The target was small ubiquitin-related modifier 3.

Target sequence: MSEEKPKEGVKTENDHINLKVAGQDGSVVQFKIKRHTPLSKLMKAYCERQGLSMRQIRFRFDGQPINETDTPAQLEMEDEDTIDVFQQQTGGVPESSLAGHSF

Starting antibody Fv, numbered sequentially along each chain: VH: EVQLLESGGGLVQPGGSLRLSCAASGFTVSDYDISWVRQAPGKGLEWVSSIGDLEGNTYYADSVKGRFTISRDNSKNTLYLQMNSLRAEDTAVYYCARLYPNDVDDDNFDAVWGQGTTVTVSS VL: QAVLTQPASLSASPGASASLTCTLRSGFNVGFFFIYWYQQKPGSPPQYLLRYKSDSDKQQGSGVPSRFSGSKDASANAGILLISGLQSEDEADYYCMILYNFRAVFGGGTKLTVL

The two are predicted to dock like this:
Amino acid sequence: MSEEKPKEGVKTENDHINLKVAGQDGSVVQFKIKRHTPLSKLMKAYCERQGLSMRQIRFRFDGQPINETDTPAQLEMEDEDTIDVFQQQTGGVPESSLAGHSF
Amino acid sequence: EVQLLESGGGLVQPGGSLRLSCAASGFTVSDYDISWVRQAPGKGLEWVSSIGDLEGNTYYADSVKGRFTISRDNSKNTLYLQMNSLRAEDTAVYYCARLYPNDVDDDNFDAVWGQGTTVTVSS
Amino acid sequence: QAVLTQPASLSASPGASASLTCTLRSGFNVGFFFIYWYQQKPGSPPQYLLRYKSDSDKQQGSGVPSRFSGSKDASANAGILLISGLQSEDEADYYCMILYNFRAVFGGGTKLTVL
Repeated sequence: MSEEKPKEGVKTENDHINLKVAGQDGSVVQFKIKRHTPLSKLMKAYCERQGLSMRQIRFRFDGQPINETDTPAQLEMEDEDTIDVFQQQTGGVPESSLAGHSF
Repeated sequence: EVQLLESGGGLVQPGGSLRLSCAASGFTVSDYDISWVRQAPGKGLEWVSSIGDLEGNTYYADSVKGRFTISRDNSKNTLYLQMNSLRAEDTAVYYCARLYPNDVDDDNFDAVWGQGTTVTVSS
Repeated sequence: QAVLTQPASLSASPGASASLTCTLRSGFNVGFFFIYWYQQKPGSPPQYLLRYKSDSDKQQGSGVPSRFSGSKDASANAGILLISGLQSEDEADYYCMILYNFRAVFGGGTKLTVL
């Protein structure tokens, strides 16, 4: 087991953690985020890099859905934790009505 | 201070190969997505390739896919661009750049561009 | 068709304002992207100016004067770099960029002449 707090106050003072976002295609993207920032900001950044809207993607942590107002602190996320991404079936909604792209 | 320094440019014949290096200082290269961006003489900026901050996922422009390979050596805090099957249209200044933040809360982000290294593909 | 289209050149007088546009191709919605802006002077690498997604989600590069600002024109599907109080040192090439499908995509650049 490695030492997860190398300088005991650094992450608390900075209040940032690194979160991995893992797609079903095997991609993994890492974001830095403050522990009290709504995860919707990270989810939107991920969607921008994919060119997808938030409505096309579901985000889960430890098997549970992540809500837009959840924060890393509220979900008790730790540095290097992983968020899993799944495509959402839009069920008859034209893709042109979704954010991010229409091609 | 935060810097990127490219090296390895030069004159090469069509069909030849060249390896560019990008040494980072002042930050850990594996903490960011890092890109190669090129600029042909008198032309605009063209994104060439990127390597992701975590698992090192790689991405390529269609014009170079299959010919160029981006890689990273974290122990040397350095990226590389291996360029094979070079063509005249690959002639450009090649920049190594940190173009955008990985921190969604970064109110103090600055991009980092190297000074560039020149690749000339000519017979 | 290019994803981002910028006019090749633009001229404006010292003290005036310049509005540089970055138009996204049909099928892209400018509202969902950060538009990144870079300035490049002859013989130098590009330098970061700012990024803009909305008035609540924007960031100015370190040392970039406040007379540089970002906005969008949704009806034109375009990002805008506004430079007010033009100075001679603002004469440069300006590039917009977006992130799409894990790739960086640049516009063709606009040469701004101050005269």

All structures and binding effects described here were predicted by computation and are not experimental findings.

## Mutant 1: light-chain F32I

In the model, light-chain F32I looked like a better binder than the starting design. In CDR-L1, phenylalanine had rested against A99 and G100 near the target's C terminus, whereas isoleucine met target loop residue L52. Light-chain F33 also lost its contact with target G100. Pairing two aliphatic side chains may have been worth more than those C-terminal contacts. The substitution was carried forward.

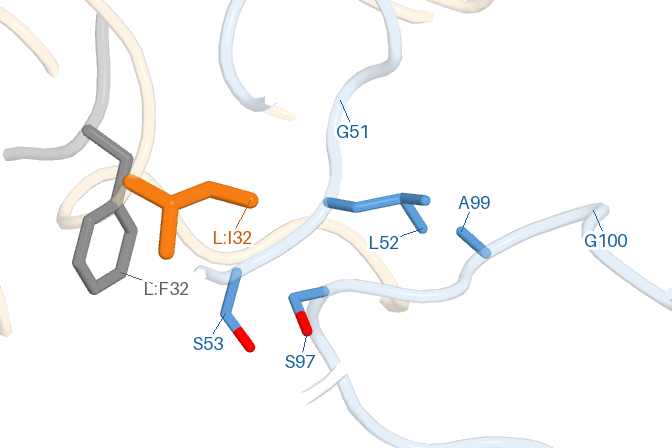
Light-chain F32I near target L52, A99 and G100, with the old side chain in gray, the new one in orange and target residues in blue. The close-ups each come from a single predicted structure, whose polar contacts are dashed; a bond that most other predictions lack is treated as absent in the text.

## Mutant 2: heavy-chain D105Q

Computationally, heavy-chain D105Q bound far less favorably than the best design so far. The CDR-H3 aspartate had formed a salt bridge with target K41 and hydrogen bonds to target T37 and the K34 backbone. Glutamine still touched K34 and bonded to T37, but lost the salt bridge and the backbone bond. The pose shifted, and light-chain N101 lost its backbone hydrogen bond to target Q50. A longer, neutral amide apparently could not replace the short carboxylate.

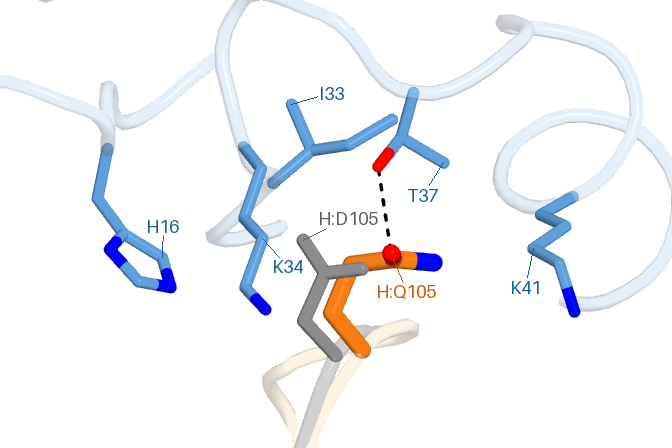
Heavy-chain D105Q with target K34, T37 and K41.

## Mutant 3: light-chain N29H

After light-chain N29H, predicted affinity was about level with that of the best design so far. Neither asparagine nor histidine made a persistent target contact from this CDR-L1 position, which probably explained the indifference. Asparagine was retained.

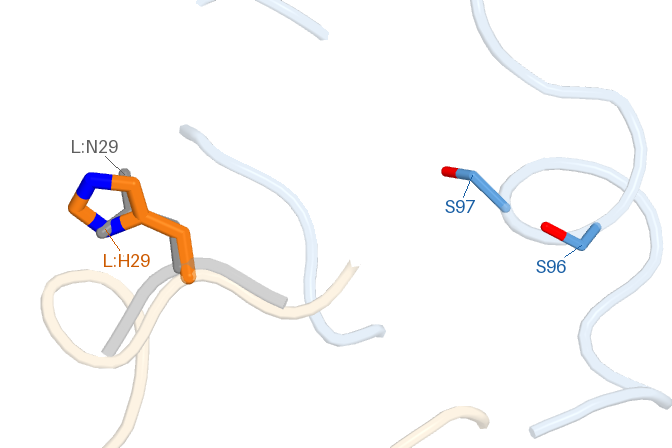
Light-chain N29H with target S96 and S97.

## Mutant 4: heavy-chain D105E

Against the modelled target, heavy-chain D105E performed worse than the best design so far. Glutamate kept the hydrogen bond to target T37 and lay against target K41, but made neither the K41 salt bridge nor the bond to the target K34 backbone. Since the charge was conserved, the extra methylene probably carried the carboxylate out of position. Aspartate was retained.

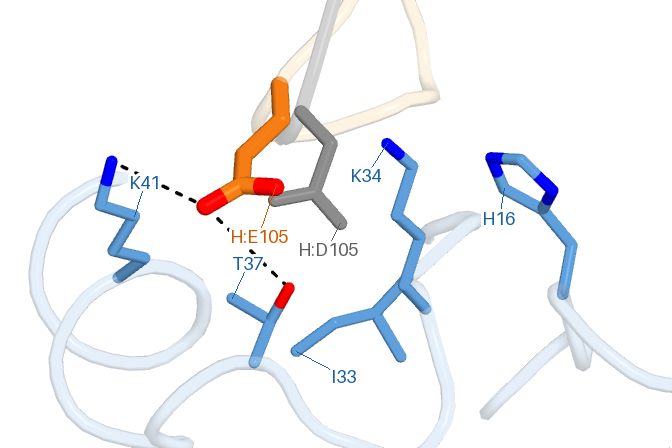
Heavy-chain D105E beside target K34, T37 and K41.

## Mutant 5: heavy-chain L54M

Following heavy-chain L54M, the complex was predicted to be about as stable as that of the best design so far. The CDR-H2 leucine had only grazed target K20 and Q30, while methionine settled against Q30. Closer contact between a nonpolar side chain and this polar strand residue seemed to offer little, and the substitution was not kept.

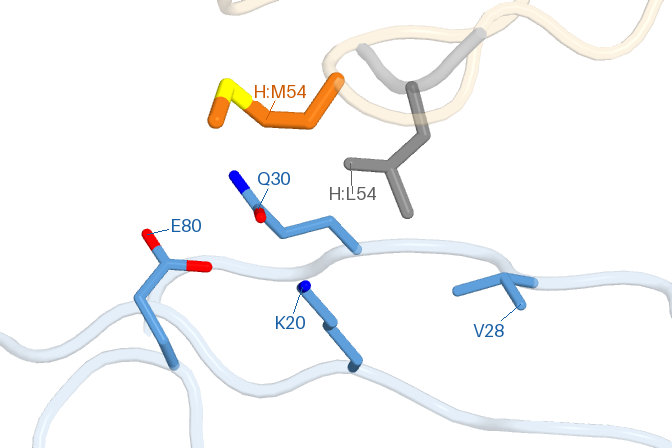
Heavy-chain L54M with target K20, V28 and Q30.

## Mutant 6: heavy-chain D103W

Heavy-chain D103W looked, in the prediction, like a far worse binder than the best design so far. The CDR-H3 aspartate had hydrogen-bonded to target H16 and rested on target K32. Tryptophan touched both but made no such bond. The binder moved, and although heavy-chain D31 gained a backbone hydrogen bond to K32, heavy-chain D105 lost its salt bridge with target K41 and light-chain N101 its backbone bond with target Q50. The bulky indole thus appeared to disturb interactions well beyond its own site, and it was discarded.

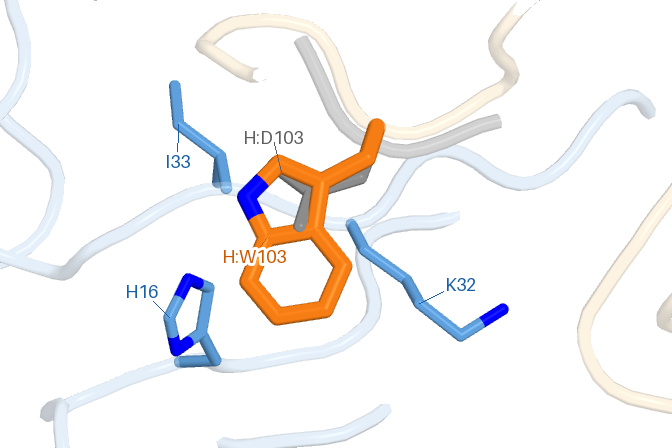
Heavy-chain D103W with target H16, K32 and I33.

## Mutant 7: light-chain F102Y

The computed binding of light-chain F102Y compared unfavorably with the best design so far. In CDR-L3, phenylalanine had nestled against target V29, Y46, R49 and Q50. Tyrosine kept the backbone hydrogen bond with R49 and added hydrogen bonds to target S27 and Q50, but no longer packed against Y46 or R49. Satisfying the hydroxyl may have drawn the ring away from more valuable contacts. Phenylalanine was retained.

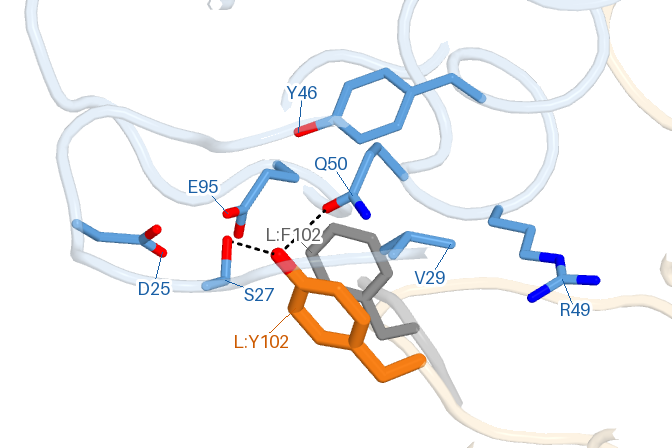
Light-chain F102Y among target S27, V29, Y46, R49 and Q50.

## Mutant 8: heavy-chain L54G

After heavy-chain L54G, the binder was predicted to gain affinity over the best design so far. Leucine had made only glancing contact with target K20 and Q30, and glycine merely brushed Q30, so the contacts did not explain the gain. Glycine may have allowed CDR-H2 a backbone conformation less accessible to leucine or methionine. The substitution was carried forward alongside light-chain F32I.

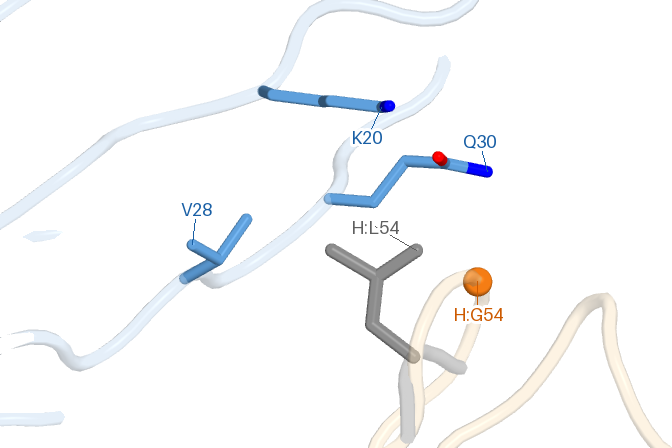
Heavy-chain L54G near target K20, V28 and Q30.

## Mutant 9: heavy-chain D105Q

Modelled on the background containing heavy-chain G54, heavy-chain D105Q performed worse than the best design so far. Glutamine held on to target T37 but lost the contacts with target K34 and the salt bridge with target K41. Heavy-chain V104 also lost its backbone bond to K41, and light-chain Y36 and L99 lost interactions with target E48. A new contact between light-chain Y100 and target Q50 evidently did not compensate. Aspartate, preferred in both backgrounds, was retained.

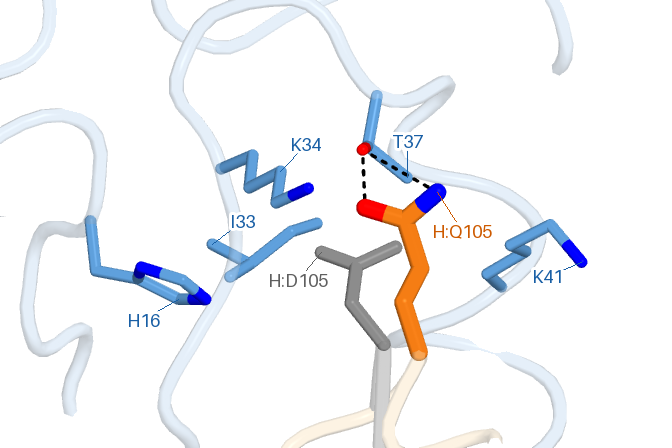
Heavy-chain D105Q near target I33, K34, T37 and K41.

## Mutant 10: light-chain L99V

Following light-chain L99V, the computed stability of the complex roughly matched that of the best design so far. The CDR-L3 leucine had reached target helix residues E48 and R49, but the shorter valine reached only R49. Heavy-chain N102 gained a hydrogen bond to R49, and light-chain F33 and F34 formed new interactions with E48. Conversely, light-chain Y36 lost its bond to E48, and heavy-chain V104 lost its packing against target F31 and L42. These changes may have cancelled out, and leucine was kept.

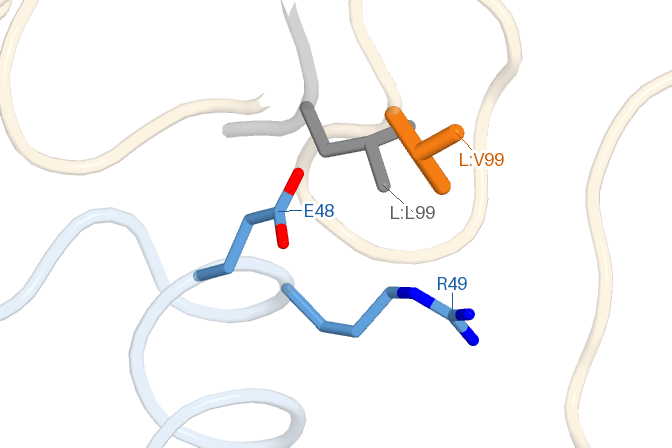
Light-chain L99V with target E48 and R49.

## Mutant 11: light-chain Y100H

In the model, light-chain Y100H looked like neither a better nor a worse binder than the best design so far. Both rings only skimmed target R49, Q50 and G51, suggesting that this CDR-L3 side chain contributed little. Tyrosine was retained.

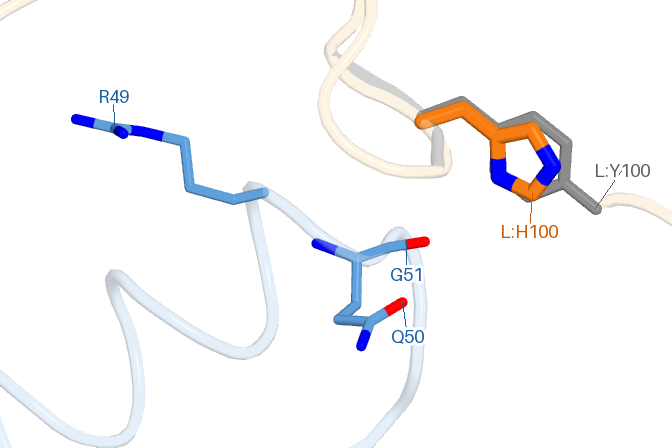
Light-chain Y100H with target R49, Q50 and G51.

## Mutant 12: light-chain F102R

Computationally, the binder carrying light-chain F102R bound far less favorably than the best design so far. Arginine preserved contact with target V29 and the backbone bond with target R49, but the packing against target Y46, R49 and Q50 disappeared and the pose changed. Placing a positive charge near R49 probably compounded the loss of the ring. The substitution was discarded.

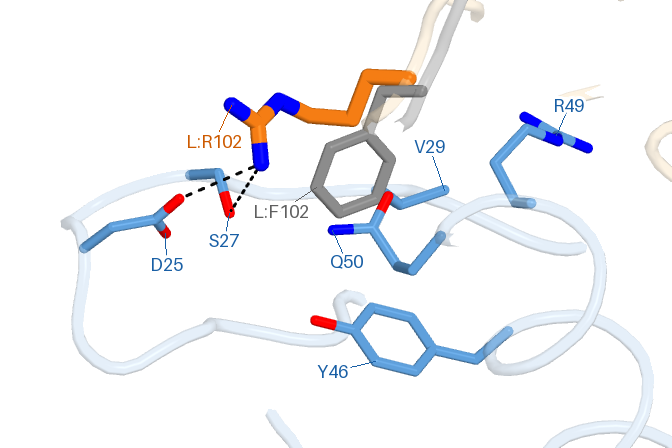
Light-chain F102R among target V29, Y46, R49 and Q50.

## Mutant 13: light-chain F34G

After light-chain F34G, expected affinity rose above that of the best design so far. The CDR-L1 phenylalanine had lain against target E48, which glycine scarcely reached. Light-chain framework residue R51 now formed a salt bridge with E48, while heavy-chain V104 lost its backbone bond to target K41. Removing the ring plausibly gave the glutamate access to a charged partner that suited it better. The substitution was carried forward.

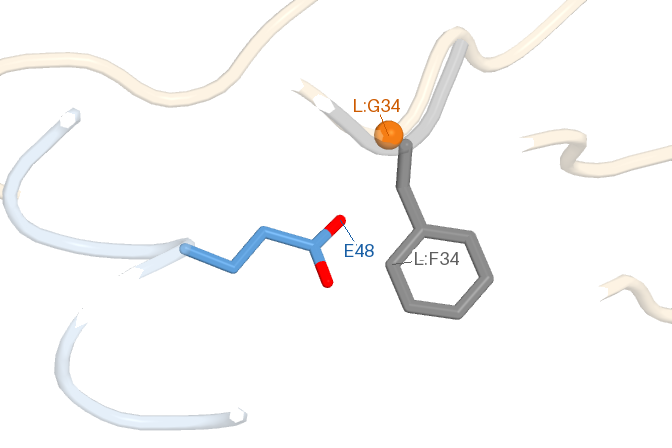
Light-chain F34G beside target E48.

## Mutant 14: light-chain F102D

Against the target, light-chain F102D was predicted to perform on par with the best design so far. Aspartate gave up the ring's packing but kept the backbone bond with target R49, adding a salt bridge to R49 and a hydrogen bond to target Q50. Heavy-chain V104 regained its bond to target K41. However, hydrogen bonds from heavy-chain P101 to R49 and from light-chain Y36 to target E48 were lost, and light-chain D57 approached the like-charged E48. Charge pairing with R49 may have offset much of the cost. Phenylalanine was kept.

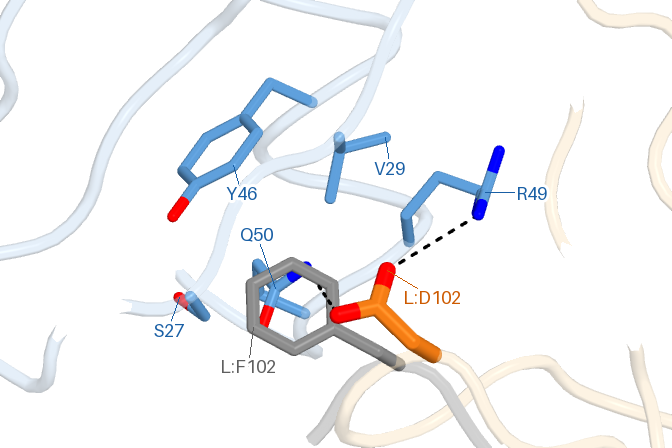
Light-chain F102D with target V29, Y46, R49 and Q50.

## Mutant 15: light-chain F28L

Following light-chain F28L, the modelled complex was about as stable as that of the best design so far. The CDR-L1 phenylalanine had made marginal contact with target S96 and A99, and leucine had no lasting partner. The pose shifted, with light-chain I32 reaching target G51, light-chain G34 gaining a backbone bond to target E48, and light-chain Y36 losing its bond to E48. The ring seemed dispensable, but the substitution was not adopted.

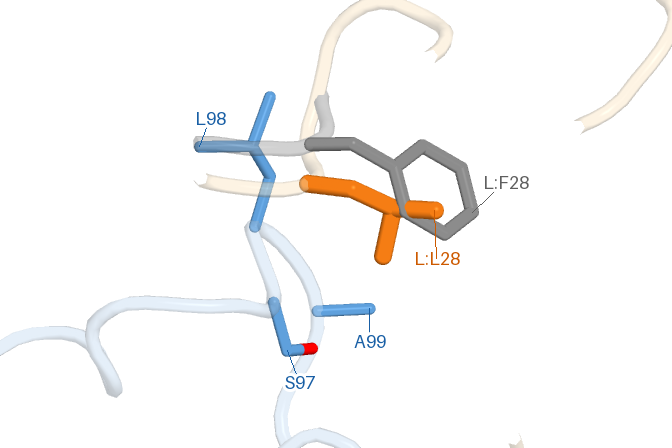
Light-chain F28L with target S97, L98 and A99.

## Mutant 16: heavy-chain D53A

Heavy-chain D53A looked, in the prediction, like a better binder than the best design so far. At this CDR-H2 position, both aspartate and alanine rested against target Q30, and the aspartate had no salt bridge or hydrogen bond to the target in this background. With alanine, heavy-chain N57 and light-chain F102 both gained contact with target S27. Removing the carboxylate may have reduced the cost of shedding water and allowed a closer fit. The substitution was kept.

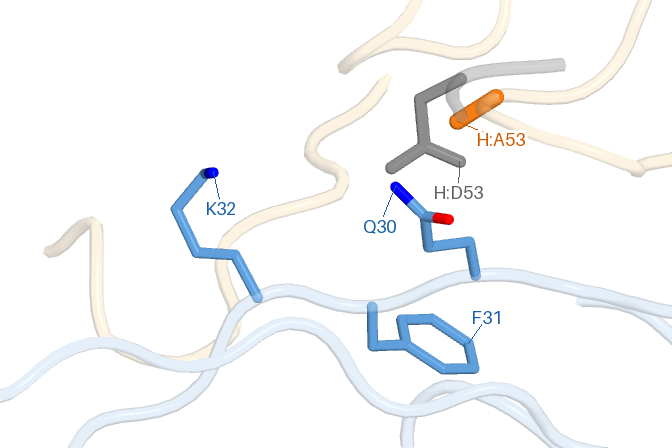
Heavy-chain D53A with target Q30, F31 and K32.

## The resulting design and the target's preferences

The best design overall combined heavy-chain D53A+L54G with light-chain F32I+F34G. It was predicted to bind far better than the starting design, and its interface was modelled with confidence.

Final sequences: VH: EVQLLESGGGLVQPGGSLRLSCAASGFTVSDYDISWVRQAPGKGLEWVSSIGAGEGNTYYADSVKGRFTISRDNSKNTLYLQMNSLRAEDTAVYYCARLYPNDVDDDNFDAVWGQGTTVTVSS VL: QAVLTQPASLSASPGASASLTCTLRSGFNVGIFGIYWYQQKPGSPPQYLLRYKSDSDKQQGSGVPSRFSGSKDASANAGILLISGLQSEDEADYYCMILYNFRAVFGGGTKLTVL

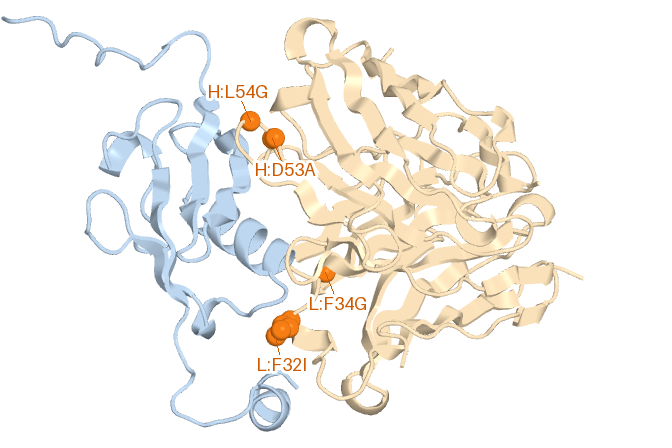
The whole final complex, with the target in pale blue, the binder in pale orange and the side chains that differ from the start as orange spheres.

The predictions favored an interface anchored by CDR-H3. Heavy-chain position 105 called for aspartate to engage target K34, T37 and K41, and neither glutamine nor glutamate matched it. Heavy-chain D103, bonded to target H16, was much preferred to bulky tryptophan. Heavy-chain V104 supplied nonpolar contact with target F31, I33 and L42, while heavy-chain D31, D33 and E55 paired with target K32, R49 and K20, respectively, although these binder positions were not varied.

At light-chain position 102, the predictions favored phenylalanine against target V29, Y46, R49 and Q50, or comparably an aspartate paired with R49. Tyrosine and especially arginine were residues to avoid there. Isoleucine was preferred to phenylalanine at light-chain position 32, beside target L52, while light-chain positions 28, 29, 99 and 100 each tolerated the substitution tried.

Elsewhere, the predictions favored small residues: alanine at heavy-chain position 53 and glycine at 54, both by target Q30, and glycine at light-chain position 34, by target E48. Next to these polar target residues, they argued against nonpolar bulk and against charges lacking a partner.